Target, an alpha-amylase from Bacteroidaceae: MSENKTVKYHIPEQGIYLYARTSDGKTEMIVLNSTDKEQVLPSQHYNALTQDSKEGTIITTGKKVNFTQNLTIPANRSLIIEF

Starting design, a 76-residue minibinder: QRRRRRRLKRFFRAILRYYRDQRDYFFNGSGVVPIGEGSTKAEEFVEFLKMLKILLKEFFEQATEEEAFEIIKEAQ

Computed backbone of the complex, before any changes:
């Protein structure tokens, strides 16, 4: 039987994609920049997906992210954040 | 080195979960649709492919061929 999951998807501006998948109390949030320029995403653009969570961890670097701060995403790259 | 490989494995598995969610939506009629630019199923599918392409390109830029083979095989 398939697991229970909740997904949320948001495009705060053209070329920026947010995808959050919650299963078993853990969330994976993908923040993807499909533009040719570095993008800075303020918290109001992604807080609908983080909701009550205060911080997460970038899975590729292990670095912590405070969800009150701006997210910087390089051109044509992604962040995947667990919380 | 070992930390790097574990991070790459987690990255690929997250891509797989994203792919499977979208596959379920487009082909099985389940799951949550992307909220976004597409007004038709075809436009939504193109957006999905664009995102998947970027995610996979990023993975293969970081993983060696041997690492990618091992990671993909383990994820089956």
């Amino acid at each position: 039987m398939s697991e229970n999951k909740t997904v949320k998807y948001h495009i705060p501006e053209q070329g920026i994609y947010l995808y959050a998948r919650t299963s078993d109390g853990k969330t994976e949030m993908i923040v993807l920049n499909s533009t040719d320029k570095e993008q800075v995403l303020p918290s109001q653009h992604y807080n609908a997906l983080t909701q009550d969570s205060k911080e997460g961890t970038i899975i590729t670097t292990g670095k912590k992210v405070n969800f009150t701060q701006n997210l910087t995403i390089p051109a044509n790259r992604s962040l995947i954040i667990e919380f | 080195q070992r930390r790097r490989r574990r991070r790459l494995k987690r990255f690929f598995r997250a891509i797989l979960r994203y792919y499977r969610d979208q596959r379920d939506y487009f082909f099985n009629g389940s799951g949550v649709v992307p909220i976004g630019e597409g007004s038709t199923k075809a436009e939504e599918f193109v957006e999905f492919l664009k995102m998947l392409k970027i995610l996979l390109k990023e993975f293969f830029e970081q993983a060696t061929e041997e690492e990618a083979f091992e990671i993909i095989k383990e994820a089956q």

The site lies mostly on the target's strands. Its Ile30, Leu32 and Ile80 form a hydrophobic patch, accompanied by Tyr9, Tyr17 and Tyr19 and by charged residues including Lys5, Arg21, Glu28, Arg77 and Glu82. The binder meets this surface with two helices and the loop between them.

All structures here are computed, so every effect on binding is a prediction, not a measurement. Each candidate carries one or more substitutions in the parent, the best binder so far.

## Candidate 1

Q: What happens to affinity when Val32Ile + Gly36Thr + Glu37Pro is introduced?

A: Predicted affinity holds steady, and the parent stays. In the binder's loop, the larger Ile32 rests more fully against target Val7, while Pro37 gives up the contact with target Ile11, which Thr36 only grazes. Gain and loss may cancel.

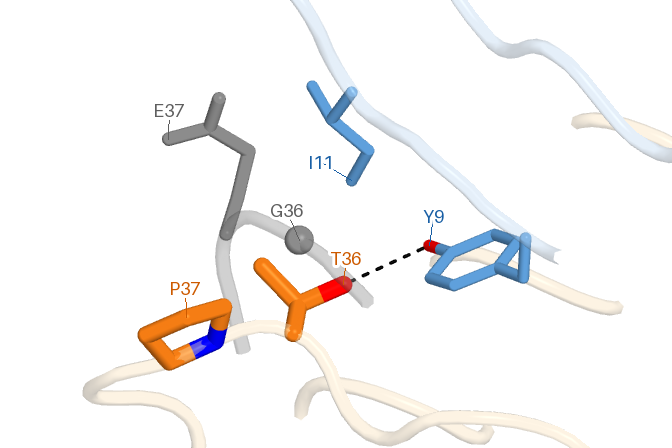
Glu37Pro and Gly36Thr near target Tyr9 and Ile11, with old side chains gray, new ones orange and target residues blue. Each close-up shows one of several predicted models, with close polar atoms joined by dashes; the text goes by what most predictions agree on, which may be fewer bonds.

## Candidate 2

Q: Is the Phe11Gln variant worse at binding than the parent?

A: No, it's predicted to be better, and it becomes the parent. On helix 1, Phe11 lies against target Ile59, Thr60 and Ile80, whereas glutamine keeps only Thr60. Elsewhere, binder Gln22 gains packing and a hydrogen bond with target Tyr9. A slimmer, polar side chain may let the helix settle differently.

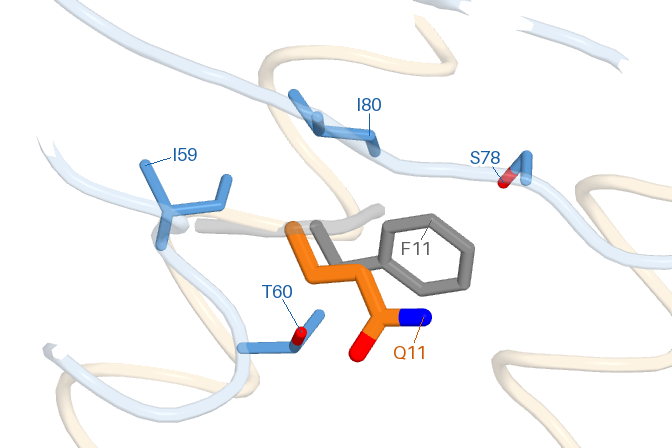
Phe11Gln with target Ile59, Thr60, Ser78 and Ile80.

## Candidate 3

Q: Does Glu61Asp compromise binding?

A: No, modelled binding is intact, and the parent is kept. The shorter acid on helix 2 loses the salt bridge to target Arg77, suggesting that this bridge contributes little.

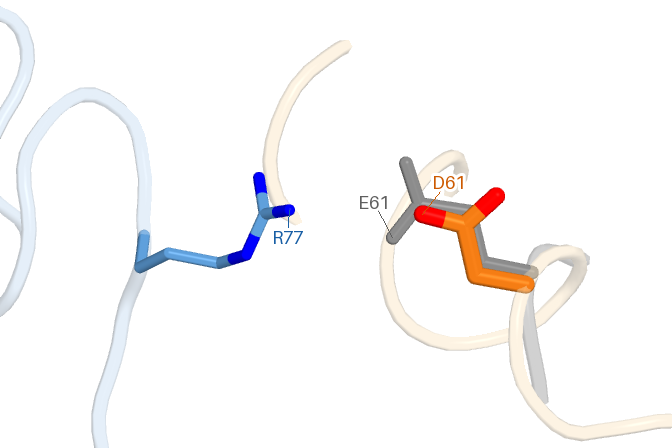
Glu61Asp beside target Arg77.

## Candidate 4

Q: Is binding impaired by Arg7Leu?

A: No, it's predicted to be preserved, and the parent stays. Arg7 on helix 1 hydrogen-bonds to the backbone of target Thr61. Leucine cannot, and only brushes target Ile59 and Thr60, so the bond appears dispensable.

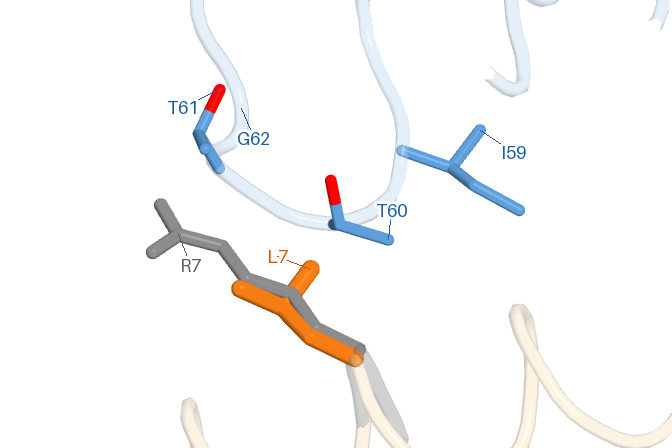
Arg7Leu with target Ile59, Thr60, Thr61 and Gly62.

## Candidate 5

Q: Does the Arg10Asn + Arg17Asn + Tyr18Ile variant outperform the parent?

A: No, it's predicted to underperform by a wide margin and is dropped. The short, neutral asparagines cost helix 1 its salt bridges to target Glu82 and Glu28. Ile18 still meets target Tyr19 and Ile30, but binder Gln22 leaves target Tyr9. Lost charge pairing is a plausible cause, though no substitution is isolated.

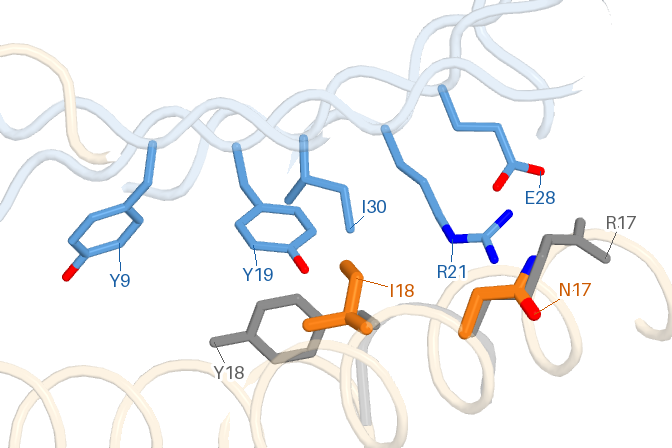
Arg17Asn and Tyr18Ile with target Tyr19, Arg21, Glu28 and Ile30.

## Candidate 6

Q: What happens to affinity with Glu61Arg?

A: Computed affinity holds steady, leaving the parent in place. The salt bridge to target Arg77 gives way to neighbouring positive charges. Tolerance of this reversal suggests that charge matters little at this spot on helix 2.

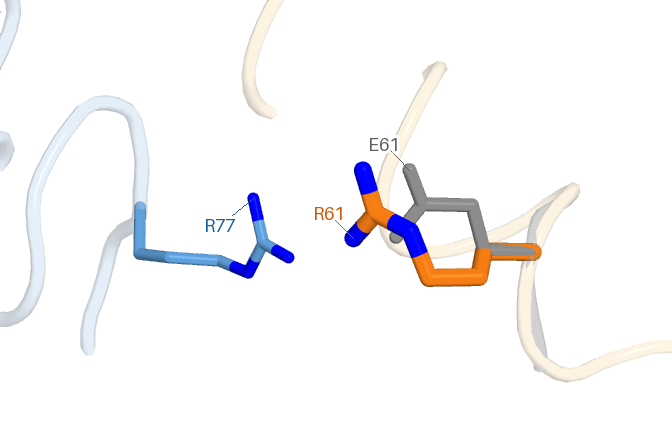
Glu61Arg beside target Arg77.

## Candidate 7

Q: Is the Gln62His variant a worse binder than the parent?

A: No, they're comparable in the prediction, and the parent stays. Glutamine on helix 2 only skims target Thr60 and Arg77, and histidine skims just the latter, so little contact is at stake.

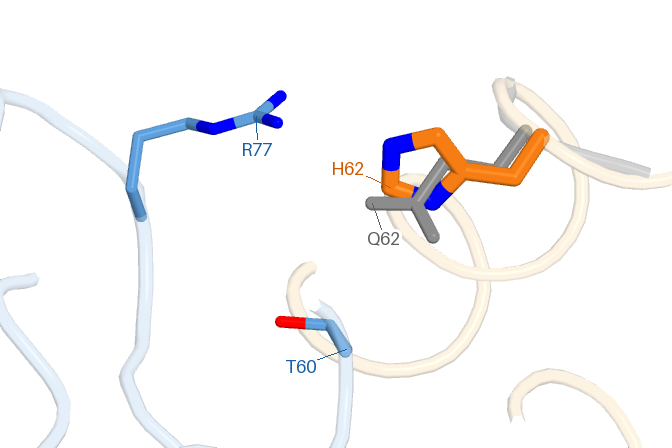
Gln62His with target Thr60 and Arg77.

## Candidate 8

Q: Does Tyr18Arg compromise binding?

A: No, predicted binding is intact, and the parent is retained. Arginine keeps this helix 1 position against target Tyr19 and Ile30, perhaps because its long hydrocarbon stem can stand in for the ring.

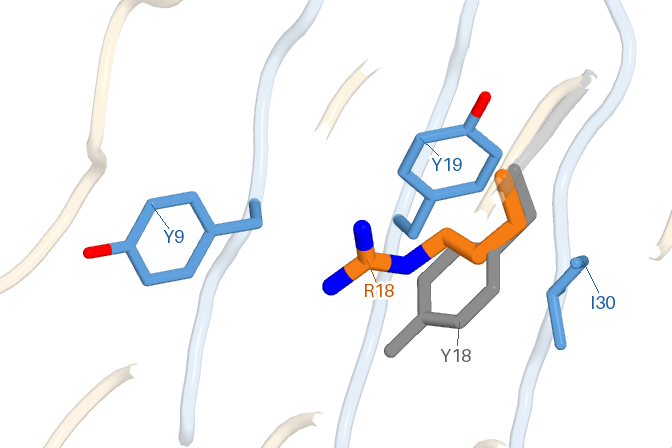
Tyr18Arg with target Tyr9, Tyr19 and Ile30.

## Candidate 9

Q: Is binding impaired by Arg17Ala + Asp21Glu + Ile35Lys?

A: Yes, modelled binding is impaired, and the candidate is dropped. On helix 1, Ala17 loses the salt bridge to target Glu28. Glu21 still pairs with target Lys5 but lacks aspartate's bridge to target Arg21 and hydrogen bond to target Tyr19. In the loop, Ile35 lies along target Lys8, Tyr9 and His10, bonding backbone to backbone with that tyrosine, whereas Lys35 makes no lasting contact. Any of these losses could contribute.

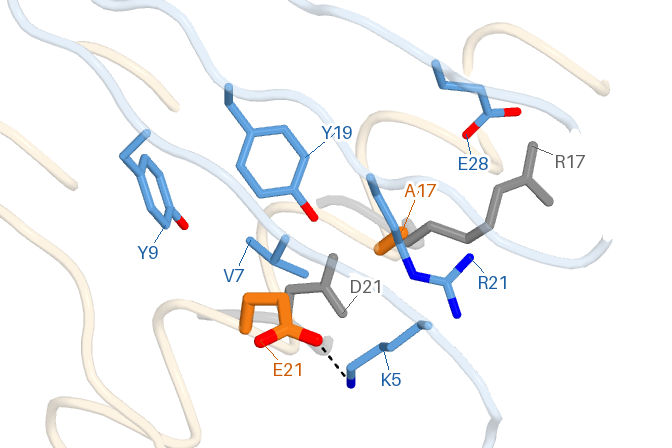
Asp21Glu and Arg17Ala with target Lys5, Tyr19, Arg21 and Glu28.

## Candidate 10

Q: Does the Ile35Leu + Glu47Asn + Gln62Arg variant outperform the parent?

A: Yes, it's predicted to bind better, and all three substitutions carry forward. In the loop, Leu35 keeps the packing and backbone bond with target Tyr9. On helix 2, Asn47 preserves the hydrogen bond to target Tyr17 without the negative charge, and the longer Arg62 settles against target Thr60, which glutamine hardly reaches. The gain cannot be assigned to any one of them.

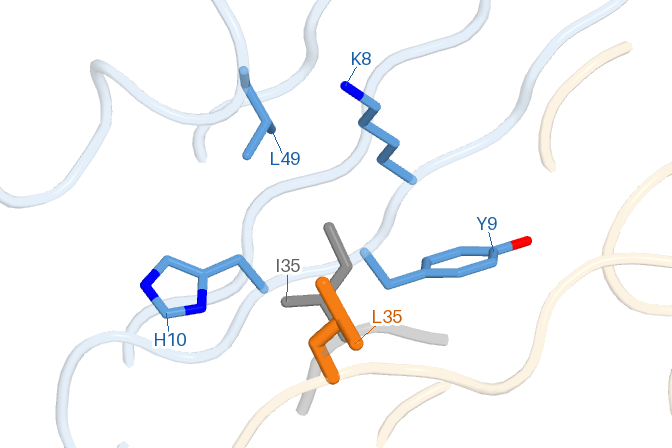
Ile35Leu with target Lys8, Tyr9, His10 and Leu49.

## Candidate 11

Q: What happens to affinity when Tyr18Leu + Asn47Asp + Glu58Arg is introduced?

A: Predicted affinity falls sharply, so the parent stays. Leu18 and Asp47 keep their predecessors' contacts. On helix 2, Glu58 forms a salt bridge with target Arg77 and hydrogen-bonds to the side chain and backbone of target Ser78. Arg58 loses these bonds and sets a positive charge beside the target's arginine. That is the likeliest cause, although the other substitutions may contribute.

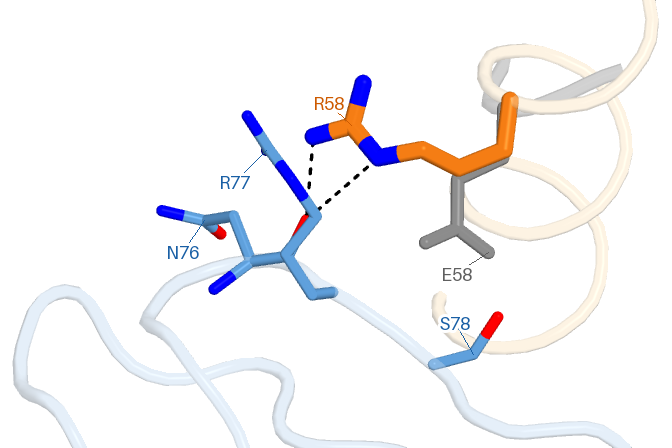
Glu58Arg with target Asn76, Arg77 and Ser78.

## Candidate 12

Q: Is the Val32Ile variant worse at binding than the parent?

A: No, they're predicted to be comparable, and valine stays. With an extra methyl group, this loop residue reaches target Tyr9 as well as target Val7, without evident benefit.

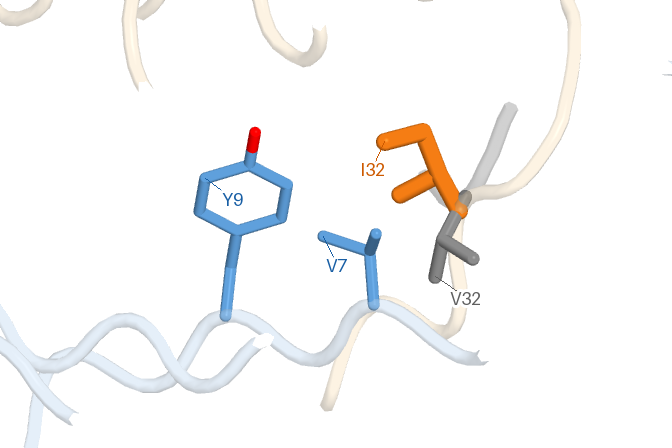
Val32Ile with target Val7 and Tyr9.

## Candidate 13

Q: Does Leu55Phe compromise binding?

A: Yes, computed binding is severely compromised, and leucine stays. Both side chains reach from helix 2 to target Ile30 and Leu32. The ring also meets target Ser78, while binder Glu58 loses its salt bridge to target Arg77 and binder Gln22 leaves target Tyr9. Phenylalanine may be too bulky here, disturbing the surrounding fit.

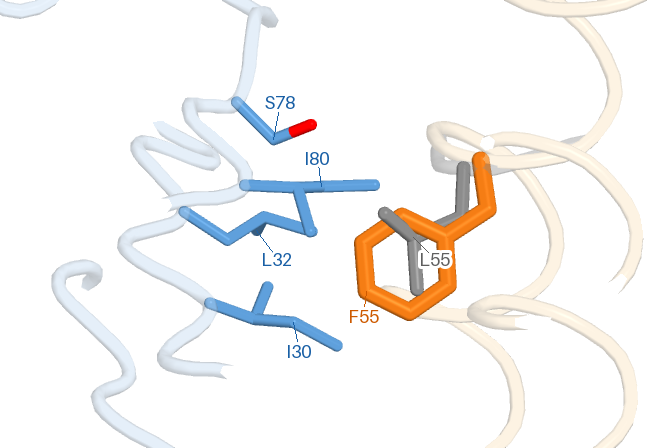
Leu55Phe with target Ile30, Leu32, Ser78 and Ile80.

## Candidate 14

Q: Is binding impaired by Gly36Thr?

A: No, it's expected to be preserved, and the parent stands. The loop glycine has no stable contact with the target. Threonine adds only a glancing one with target Ile11, while binder Pro34 slips off target Tyr9.

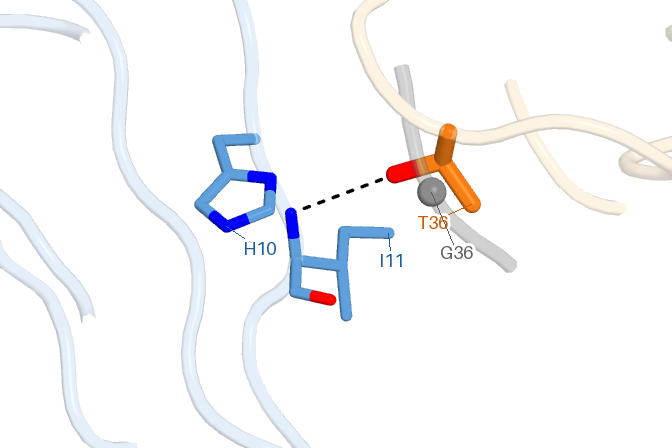
Gly36Thr with target His10 and Ile11.

## Candidate 15

Q: Does the Glu37Asp + Asn47Gln + Glu58Arg variant outperform the parent?

A: No, it's predicted to bind far worse and is dropped. Asp37 remains marginal, and Gln47 keeps the hydrogen bond to target Tyr17. Arg58 finds the backbone of target Asn76, but again loses target Ser78 and faces the like charge of target Arg77. A large loss with different companions strengthens the case against Glu58Arg without isolating it.

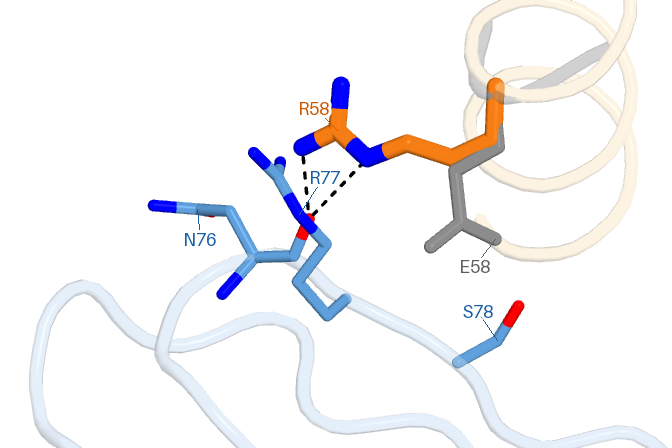
Glu58Arg beside target Asn76, Arg77 and Ser78.

## Candidate 16

Q: What happens to affinity with Ile54Ser?

A: Modelled affinity holds steady, and the parent stays. Ile54 on helix 2 touches target Leu32, Ser34, Asn76 and Arg77, while the small serine keeps only the leucine. Binder Asn47 also loses its hydrogen bond to target Tyr17. The contacts do not explain why this costs so little.

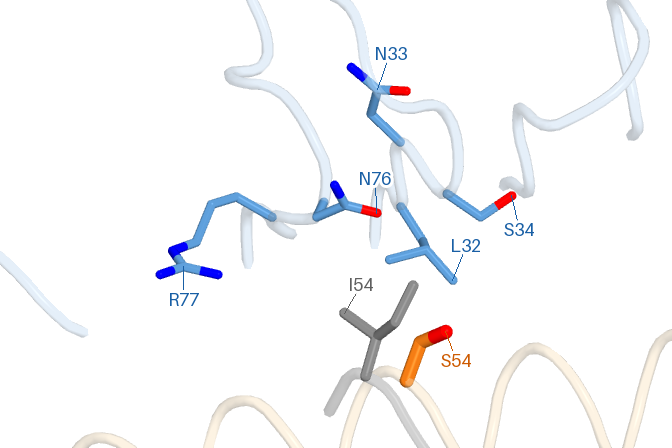
Ile54Ser with target Leu32, Ser34, Asn76 and Arg77.

## Candidate 17

Q: Is the Gln22Trp variant a worse binder than the parent?

A: No, it's predicted to be better and becomes the parent. Both side chains extend from helix 1 to target Tyr9, but with tryptophan, binder Val33 gains backbone-to-backbone hydrogen bonds with target Val7 and Tyr9. The broad ring may help seat the loop along that strand.

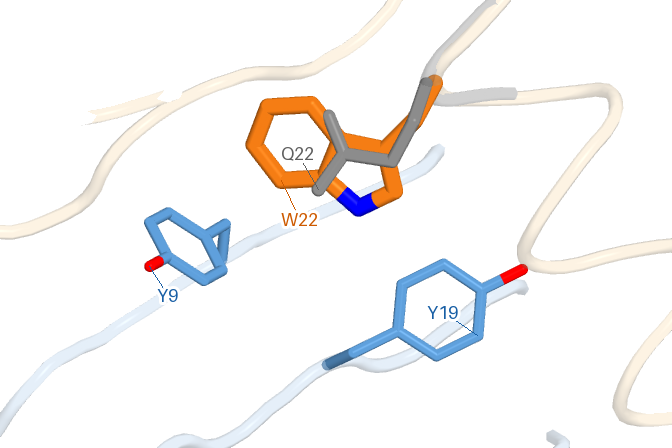
Gln22Trp with target Tyr9 and Tyr19.

## Candidate 18

Q: Does Ala14Arg compromise binding?

A: Yes, predicted binding is badly compromised, and alanine stays. Ala14 on helix 1 sits against target Glu28 and Ile80. Arginine adds a salt bridge to that glutamate and reaches target Ile30, yet binder Arg7 and Arg10 lose contact with target Thr61 and Ile59, respectively. A long, charged side chain probably fits the hydrophobic patch poorly and shifts the helix.

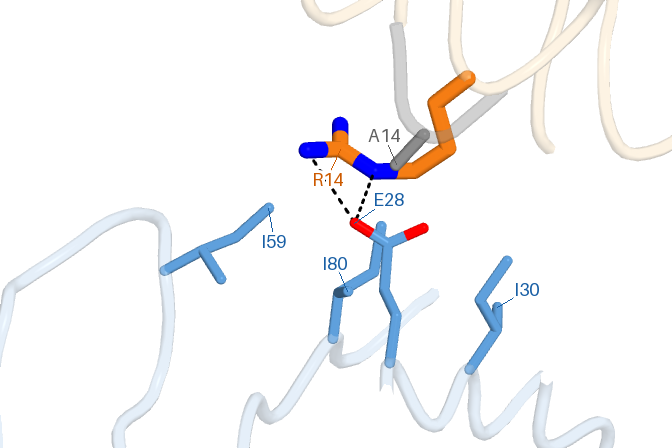
Ala14Arg with target Glu28, Ile30, Ile59 and Ile80.

## Candidate 19

Q: Is binding impaired by Gly36Thr now that the parent carries Trp22?

A: No, it's preserved in the prediction, and the parent stays. Where glycine makes no lasting contact, threonine now rests against target Ile11 and hydrogen-bonds to its backbone and to target His10. These bonds bring no clear gain, perhaps because they merely replace bonds to water.

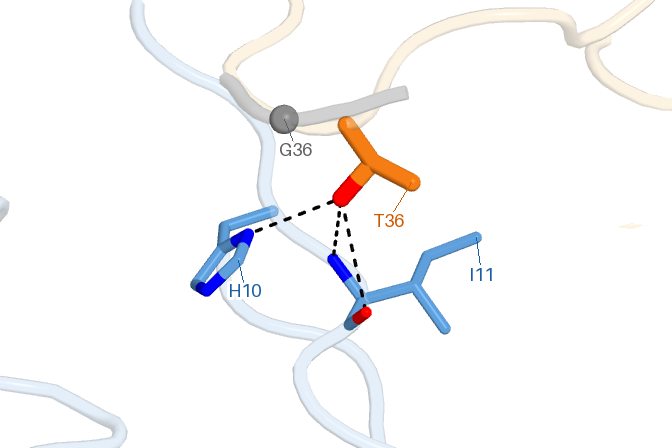
Gly36Thr beside target His10 and Ile11.

## The final design

The best design is candidate 17, which carries Phe11Gln + Gln22Trp + Ile35Leu + Glu47Asn + Gln62Arg and is predicted to bind far better than the start.

Final sequence: QRRRRRRLKRQFRAILRYYRDWRDYFFNGSGVVPLGEGSTKAEEFVNFLKMLKILLKEFFERATEEEAFEIIKEAQ

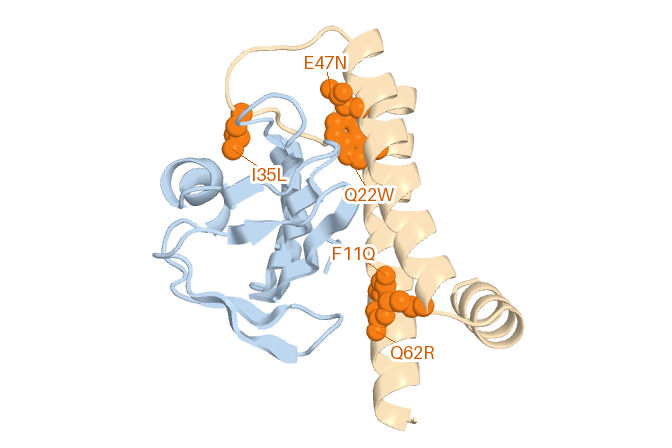
The final complex, with the target pale blue, the binder pale orange and side chains that differ from the start as orange spheres.

## What this target wants

Over the target's Ile30, Leu32 and Ile80, the predictions favor nonpolar binder side chains of modest size: alanine at 14 and leucine at 55, alongside the untested Met51. Nearby, at binder position 11, they prefer glutamine to phenylalanine.

Around that patch they favor complementary charges. Binder Glu58 pairs with target Arg77 and bonds to target Ser78, binder Arg10 and Arg17 pair with target Glu82 and Glu28, and binder Asp21 pairs with target Lys5 and Arg21. The evidence for all of these comes from combined substitutions.

At target Tyr9, the favored arrangement is a large aromatic residue at binder position 22, with the loop backbone at 33 and 35 bonded to the target's strand. The binder's hydrophobic Leu35, neutral Asn47 and long Arg62 are supported as a set. Binder positions 7, 18, 32, 36, 54 and 61 tolerate the single substitutions tried.

The predictions argue against arginine at binder position 14, phenylalanine at 55, and probably a positive charge at 58 or removal of the helix 1 salt bridges. They favor judging each new contact together with what it displaces elsewhere.